The target is vacuolar protein-sorting-associated protein 25 from the Candida/Lodderomyces clade.

Target sequence: MDTAQPITLSSLSTFEFPRIHTFPPLYTKQPNQTIQQQQLESWTNIILSYCEFYKITSLTSEGQPRHSQLFSKAQFNLFPLLFENKSINRHVNADFKTTILTHLIHTKKAEYINLKRPELGIFIYWRSVVDWGNILYDYISNTGQKGTVMTLYELTKGGAGGGEIGASTEEDGLGEDNDNYNYTDYNNNNNNDDDDENLLPSELKNMDELLLIKVIQEYLVKQGKAQVLLNEYNQIGGVKIV

Starting minibinder: SEEELKAKAGNLATLWEESKDYVAGDPDMLEAFEELMEEDGLEGKIEDAIENSDEDADELKLSLYQVMMEVIESH

Here is the predicted structure of the unmutated complex.
């Protein structure tokens, strides 16, 4: 029974790889282009499922999970290796790994974090920028935080200093009003300790800050749903969800 | 049964020998085939791939790769 509540890592210990991950021919780049495309599709599915399971939103240029605010280096060392399978003594070499990661980019399942600095790694889109933006927007709206200027840190940690929900009662009601509550009134069963952290979707806690910036600037701002406040270094100093 | 498994292994070894120049020299493919040799229907699918792909080696290897993938994904 893995009905772990809203998809938390604590309810599952280890990603279960699909059977194809134990298929030895998967690990050596095949020269036949039809076979190679099937290898790349298999690796795409494995990578997306693996990253979704662990809530990994970006990989290094070598295909390792990028260090994030939520995962310590020790936690990353406990993740099963993606491109290696010791049970069959196989690993993907660097050339084939590059081919696989490039395929993810070409098929829009991944994107360079910065095209001019590919060493920074790639975003992995098991959830699209649009879907991330809608999740963030709905969270801020449903917790009454529209109109509040928040830092990037606060957007993914439950608001300023743990979420001052009572002080930021949101009733702007302009256009995006959704009266059908979904959960908050039913999940609060008398335990007020840590409720602000439980209201934040767990995927936002793991979100790479560079991905968050991209979601805000390339989706929410363009949709008229956010305004950014730049500091004197032209960096985001605050975000106002509207 | 053990006798059916031995017969399947003999037939699969024969099919690998028929593909020797293109597939049997591939240790990855051979290891995958040994892993899958107990699957029902694999022998028939391999026979079909050989009969339908005798035009060239690359088409045969593609067909054998796809047969093994289909067996893996069906279970």
């Amino acid at each position: 029974m893995d009905t772990a509540q809203p998809i938390t890592l604590s309810s599952l210990s280890t990603f279960e790889f699909p059977r194809i991950h134990t298929f030895p021919p998967l690990y050596t780049k095949q020269p036949n282009q039809t076979i190679q495309q099937q290898q790349l599709e298999s690796w795409t599915n494995i990578i997306l499922s693996y990253c979704e399971f662990y809530k990994i939103t970006s990989l290094t240029s070598e295909g390792q999970p990028r260090h994030s605010q939520l995962f310590s280096k020790a936690q990353f060392n406990l993740f099963p290796l993606l491109f290696e399978n010791k049970s069959i003594n196989r690993h993907v070499n660097a050339d084939f790994k590059t081919t696989i990661l490039t395929h993810l980019i070409h098929t829009k399942k991944a994107e360079y974090i910065n095209l001019k600095r590919p060493e920074l790694g790639i975003f992995i889109y098991w959830r699209s920028v649009v879907d991330w933006g809608n999740i963030l927007y709905d969270y801020i709206s449903n917790t009454g935080q529209k109109g509040t200027v928040m830092t990037l840190y606060e957007l993914t940690k439950g608001g300023a200093g743990g979420g001052e929900i009572g002080a930021s009662t949101e009733e702007d009601g302009l256009g995006e009003d959704n009266d059908n509550y979904n959960y908050t009134d039913y999940n609060n069963n008398n335990n007020n300790d840590d409720d602000d952290e439980n209201l934040l979707p767990s995927e936002l806690k793991n979100m790479d800050e560079l991905l968050l910036i991209k979601v805000i600037q390339e989706y929410l701002v363009k949709q008229g749903k956010a305004q950014v406040l730049l500091n004197e270094y032209n960096q985001i100093g605050g975000v106002k969800i509207v | 049964s053990e006798e059916e498994l031995k017969a399947k292994a003999g037939n699969l070894a024969t099919l690998w020998e028929e593909s020797k120049d293109y597939v049997a020299g591939d240790p990855d493919m051979l290891e995958a085939f040994e892993e899958l040799m107990e699957e029902d229907g694999l022998e028939g699918k391999i026979e079909d791939a050989i009969e339908n792909s005798d035009e060239d080696a690359d088409e045969l290897k593609l067909s054998l790769y796809q047969v093994m993938m289909e067996v893996i994904e069906s279970h």

Every structure and outcome below is a computed prediction, and nothing was measured in a lab.

Round 1 tried D40K, and all told, this variant was predicted to bind far more strongly than the start. Neither Asp40 nor Lys40, on binder helix 2, kept a contact with the target, but the pose shifted. The binder's Leu15 and Glu18 came to rest against target Pro25, and Glu18 formed a salt bridge with target Arg90, while binder Asp28 let go of target Pro24, Pro25 and Thr28. The charge reversal may have acted indirectly, by favoring a pose that used helix 1. D40K became the running best.

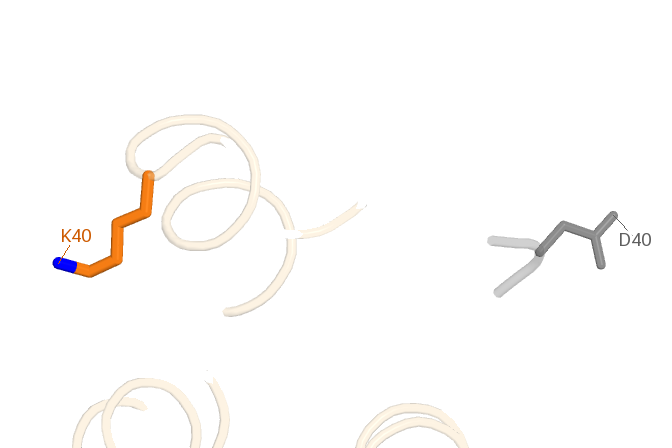
D40K, with the old binder laid onto the new pose and no target residue near enough to draw; close-ups show the old side chain in gray, the new in orange and target residues in blue. The close-ups each come from a single predicted structure, whose polar contacts are dashed; the text counts only contacts that most of the models share.

In round 2, S19H left the design a much weaker binder in the prediction. Ser19 on helix 1 had only grazed target Phe23, whereas histidine packed against it. My reading is that a bulky, partly polar ring fitted poorly where serine had been small enough to sit.

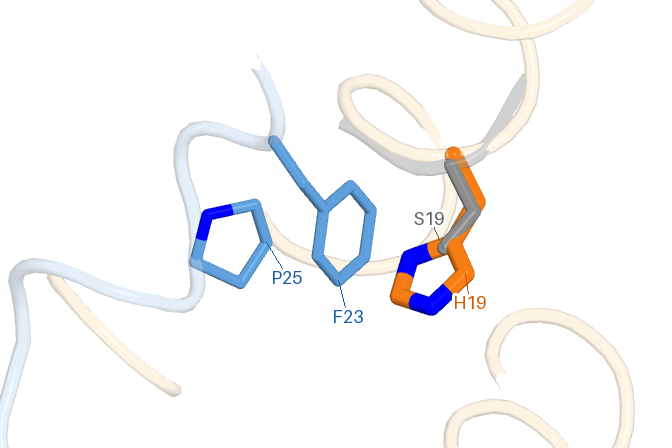
S19H beside target Phe23 and Pro25.

Introduced into the running best in round 3, I72L produced a loss in predicted binding. On helix 4, both isoleucine and leucine lay against target Arg19, Ile20 and Phe23. With the same partners and similar hydrophobicity, the difference probably came from shape, with isoleucine's branching fitting this patch better.

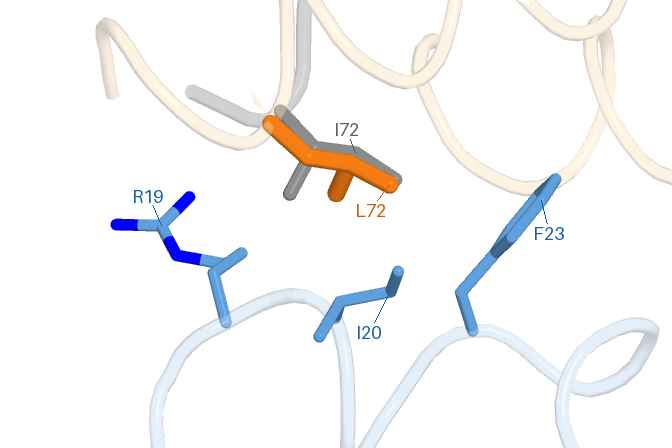
I72L with target Arg19, Ile20 and Phe23.

Here's the takeaway for S53A in round 4: modelled binding held steady. This binder loop position had no lasting target contact as serine or alanine. A backbone hydrogen bond appeared from binder His75 to target Arg19, without evident benefit, and the change was not kept.

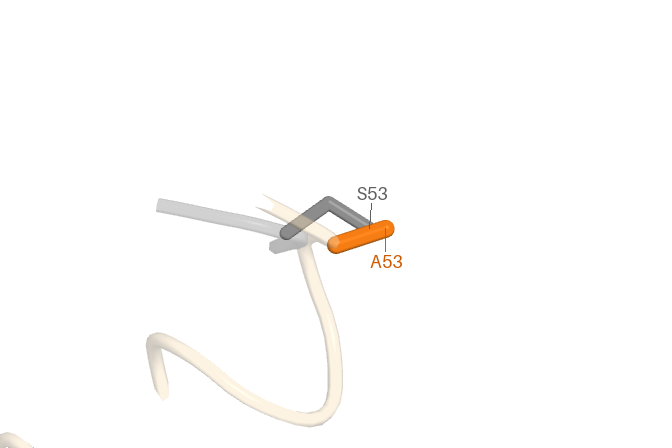
S53A, with no target residue near enough to draw.

The computed binding call for M29W in round 5 was a large loss. Met29 on helix 2 had rested against target Arg19, while tryptophan found no stable partner. A flexible methionine can lie along an arginine's aliphatic stem, which the large, rigid indole perhaps could not manage here.

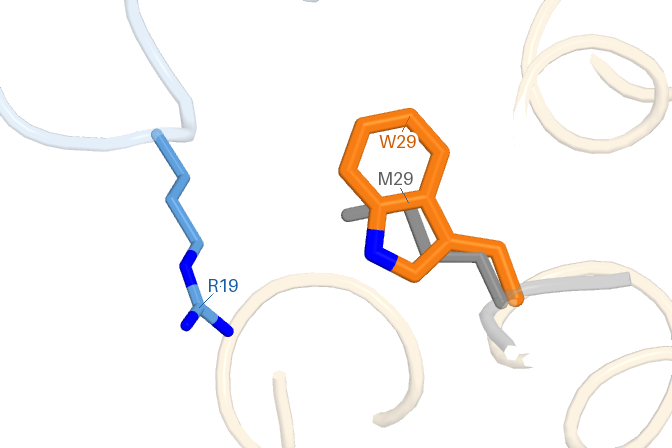
M29W with target Arg19.

Round 6 brought Y22H, a variant expected to bind far more weakly. Tyr22 on helix 1 had hydrogen-bonded to the target's Arg19 backbone and Thr22 while packing against its Thr22, Phe23 and Pro24. Histidine kept the packing with Thr22 and Phe23 but lost Pro24 and the hydrogen bonds, plausibly because it lacked tyrosine's reach.

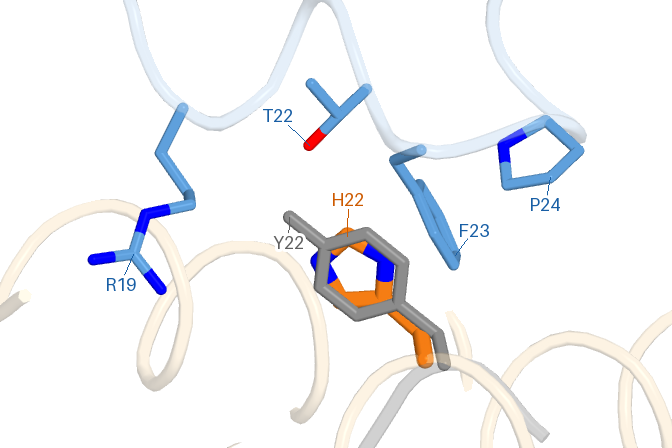
Y22H among target Arg19, Thr22, Phe23 and Pro24.

H75N, in round 7, left the design an equally good binder by prediction. The binder's C-terminal His75 had just brushed target Arg19, and asparagine made a backbone hydrogen bond to it. Histidine had done the same in round 4, so the side chain seemed to matter little. His75 stayed.

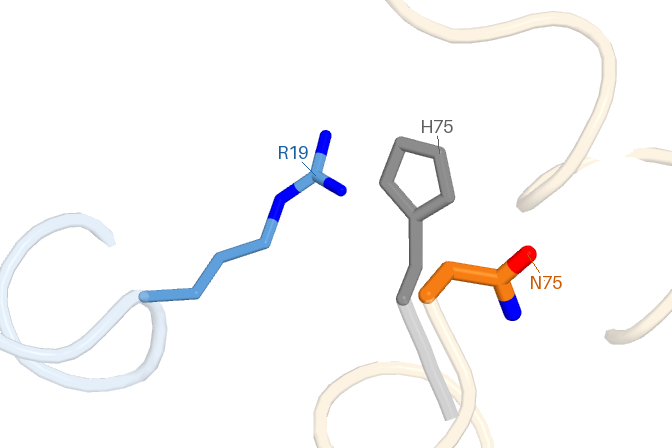
H75N next to target Arg19.

Put into the running best in round 8, L15Y produced a steep drop in modelled binding. Leu15 on helix 1 had sat against target Pro25. Tyrosine kept that contact and also reached target Phe23, but the binder's Tyr65 lost its own hold on Phe23. The larger ring seems to have competed with an existing contact.

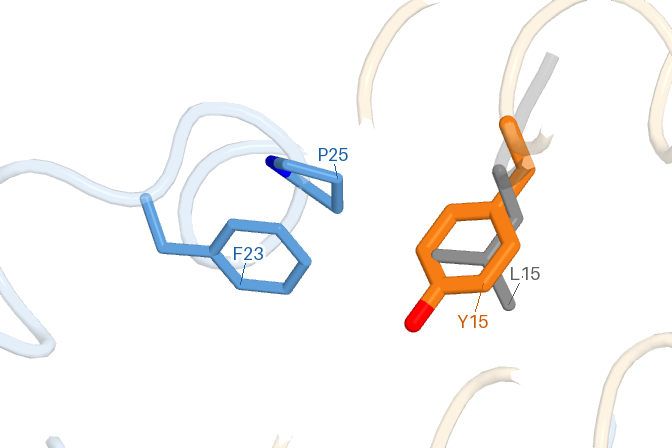
L15Y with target Phe23 and Pro25.

The takeaway for D58K in round 9 was that predicted binding deteriorated. Aspartate and lysine at this helix 4 position both only skimmed target Asn32, so the contacts don't explain the loss. The running best still carried D40K alone.

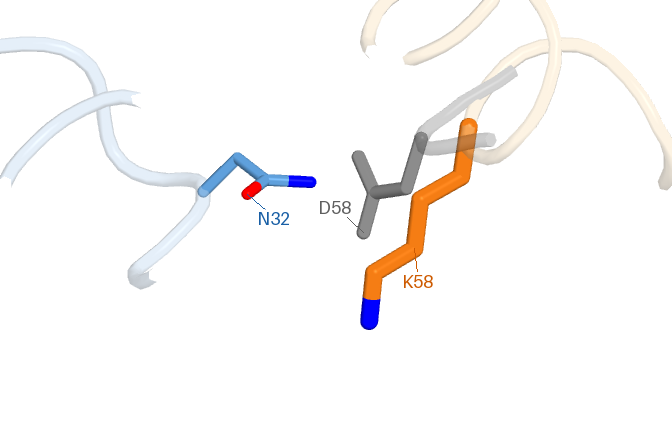
D58K near target Asn32.

For I72T in round 10, the computed call was a large loss of binding. Threonine still met target Arg19 and Ile20 but gave up isoleucine's contact with Phe23, and binder Tyr22 lost its hydrogen bond to target Thr22. Threonine branches like isoleucine but is smaller and polar. Together with I72L, this suggested that the position needed both hydrophobic bulk and a particular shape.

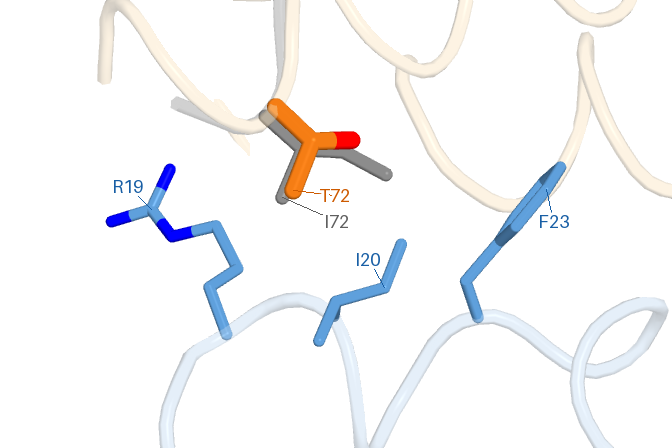
I72T with target Arg19, Ile20 and Phe23.

All told, the K61A variant of round 11 was predicted to bind more strongly. Lys61 on helix 4 had made glancing contact with target Gln30, Pro31 and Ile35, and alanine only grazed Ile35. Elsewhere, binder Asn11 gained a hydrogen bond to target Gln30 and packing against Pro31, and binder Asp58 gained a hydrogen bond to target Asn32. Trimming the long, charged side chain probably let this target loop settle against the binder. D40K/K61A became the running best.

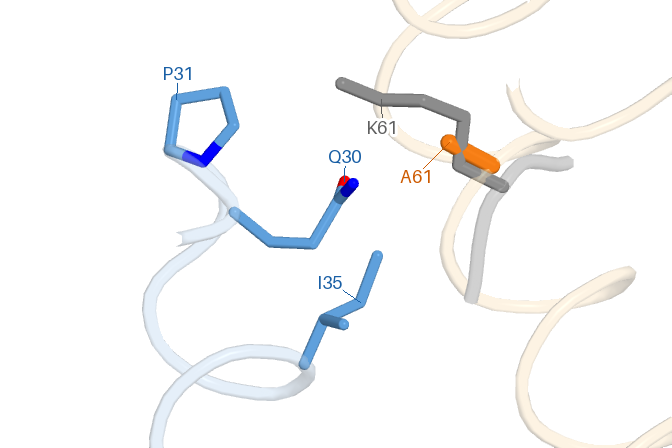
K61A with target Gln30, Pro31 and Ile35.

In round 12, Y22G left the design a weaker predicted binder. Glycine retained just a faint touch on target Pro24, losing tyrosine's packing and its hydrogen bonds to target Arg19 and Thr22. A new hydrogen bond from binder Glu18 to target Thr28 apparently did not make up for that. The penalty was milder than for histidine, though the two were compared with different running bests.

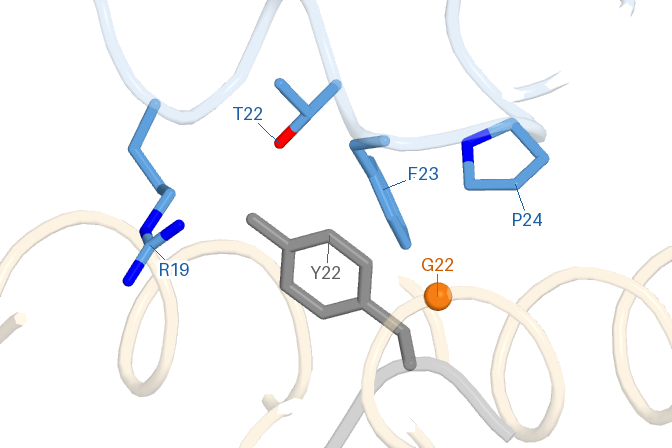
Y22G with target Arg19, Thr22, Phe23 and Pro24.

Introduced in round 13, D26Q produced no net change in expected binding. In this binder loop, aspartate's salt bridge to target Arg19 became a hydrogen bond from glutamine. Binder Asp28 picked up a salt bridge to Arg19, while binder Tyr22 lost its bond to that residue's backbone. The nearby acid may have covered for the missing charge. The change was not carried forward.

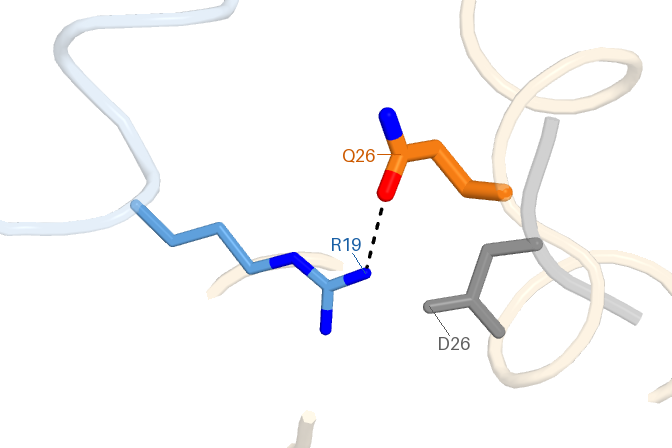
D26Q beside target Arg19.

Here's the takeaway for Y65L in round 14: predicted binding deteriorated sharply. Tyr65 on helix 4 had packed against target Phe23 and Ile35, and leucine met both, plus Gln30. However, binder Asn11 came away from target Gln30 and Pro31, binder Glu18 moved from target Pro25 to Pro24, and binder Tyr22 added contacts with target Arg19. I'd infer that the aromatic ring had helped set how helix 1 sat on the target.

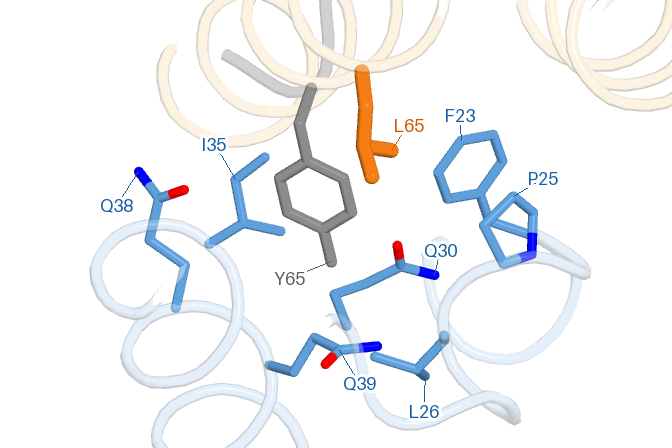
Y65L with target residues including Phe23, Pro25, Gln30 and Ile35.

The modelled binding call for E18D in round 15 was no change. The shorter acid on helix 1 stayed against target Pro25 but lost glutamate's salt bridge to target Arg90. That bridge probably contributed little, as is common for ion pairs open to water. Glu18 stayed.

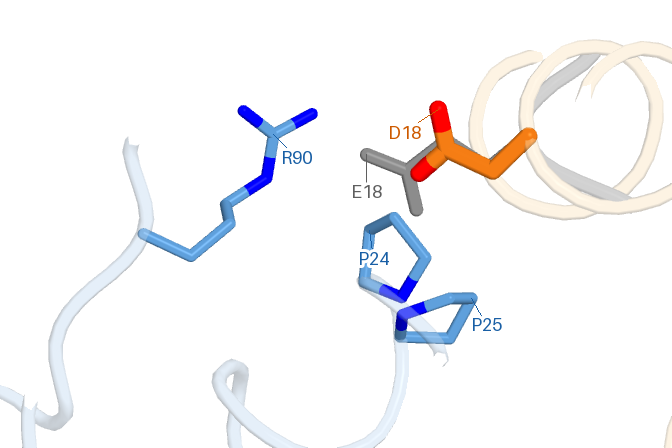
E18D with target Pro24, Pro25 and Arg90.

Round 16 tried Q66Y, and the variant was predicted to bind about as well as the running best. Gln66 on helix 4 had scarcely reached target Gln38, whereas tyrosine packed against it. Binder Asp58 gained a backbone hydrogen bond to target Asn32, but binder Tyr22 lost its bond to the target's Arg19 backbone. These effects may have cancelled, and the change was not kept.

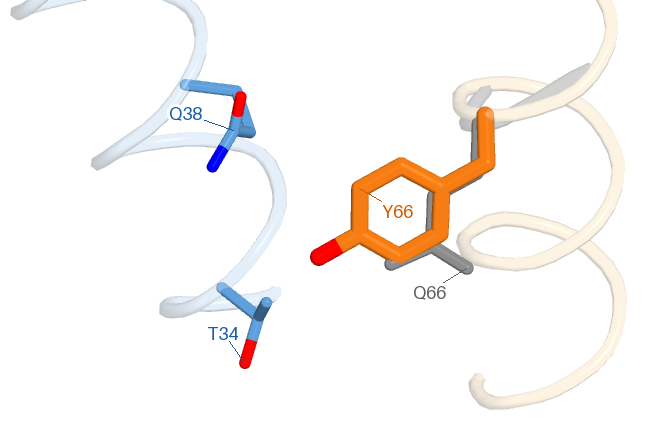
Q66Y with target Thr34 and Gln38.

The best design overall was D40K/K61A, with a confidently modelled interface and far stronger predicted binding than the start.

Final sequence: SEEELKAKAGNLATLWEESKDYVAGDPDMLEAFEELMEEKGLEGKIEDAIENSDEDADELALSLYQVMMEVIESH

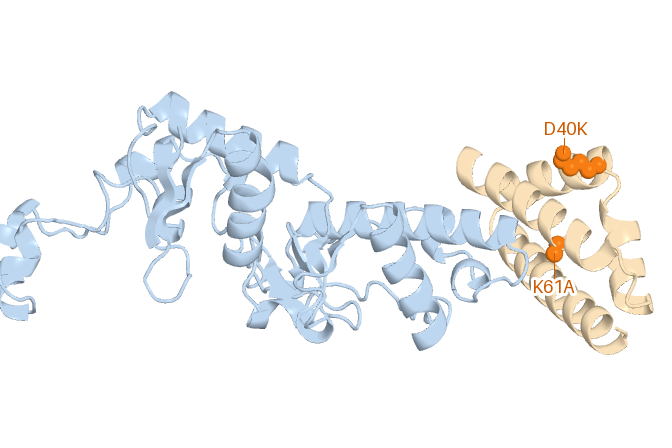
The whole final complex, with the target in pale blue, the binder in pale orange and the D40K/K61A side chains as orange spheres.

For this target, the predictions favored a well-fitted hydrophobic surface around its Ile20, Phe23, Pro25 and Ile35. On the binder, that meant leucine at 15, tyrosine at 65, isoleucine at 72 and a tyrosine at 22 that could both pack and hydrogen-bond. Binder Leu62, Met68 and Met69 added packing but were never varied. Target Arg19 was best served by the binder's flexible Met29, with an acid nearby. Facing the target loop from Gln30 to Asn32, the predictions preferred a small residue at binder position 61 and aspartate over lysine at 58. They also preferred lysine to aspartate at 40, outside the direct contacts.

Binder positions 18, 26, 53, 66 and 75 tolerated the changes tried, without gain. The predictions argued against bulkier rings at 15, 19 and 29, against shrinking Tyr22 or Tyr65, and against even a conservative swap at Ile72.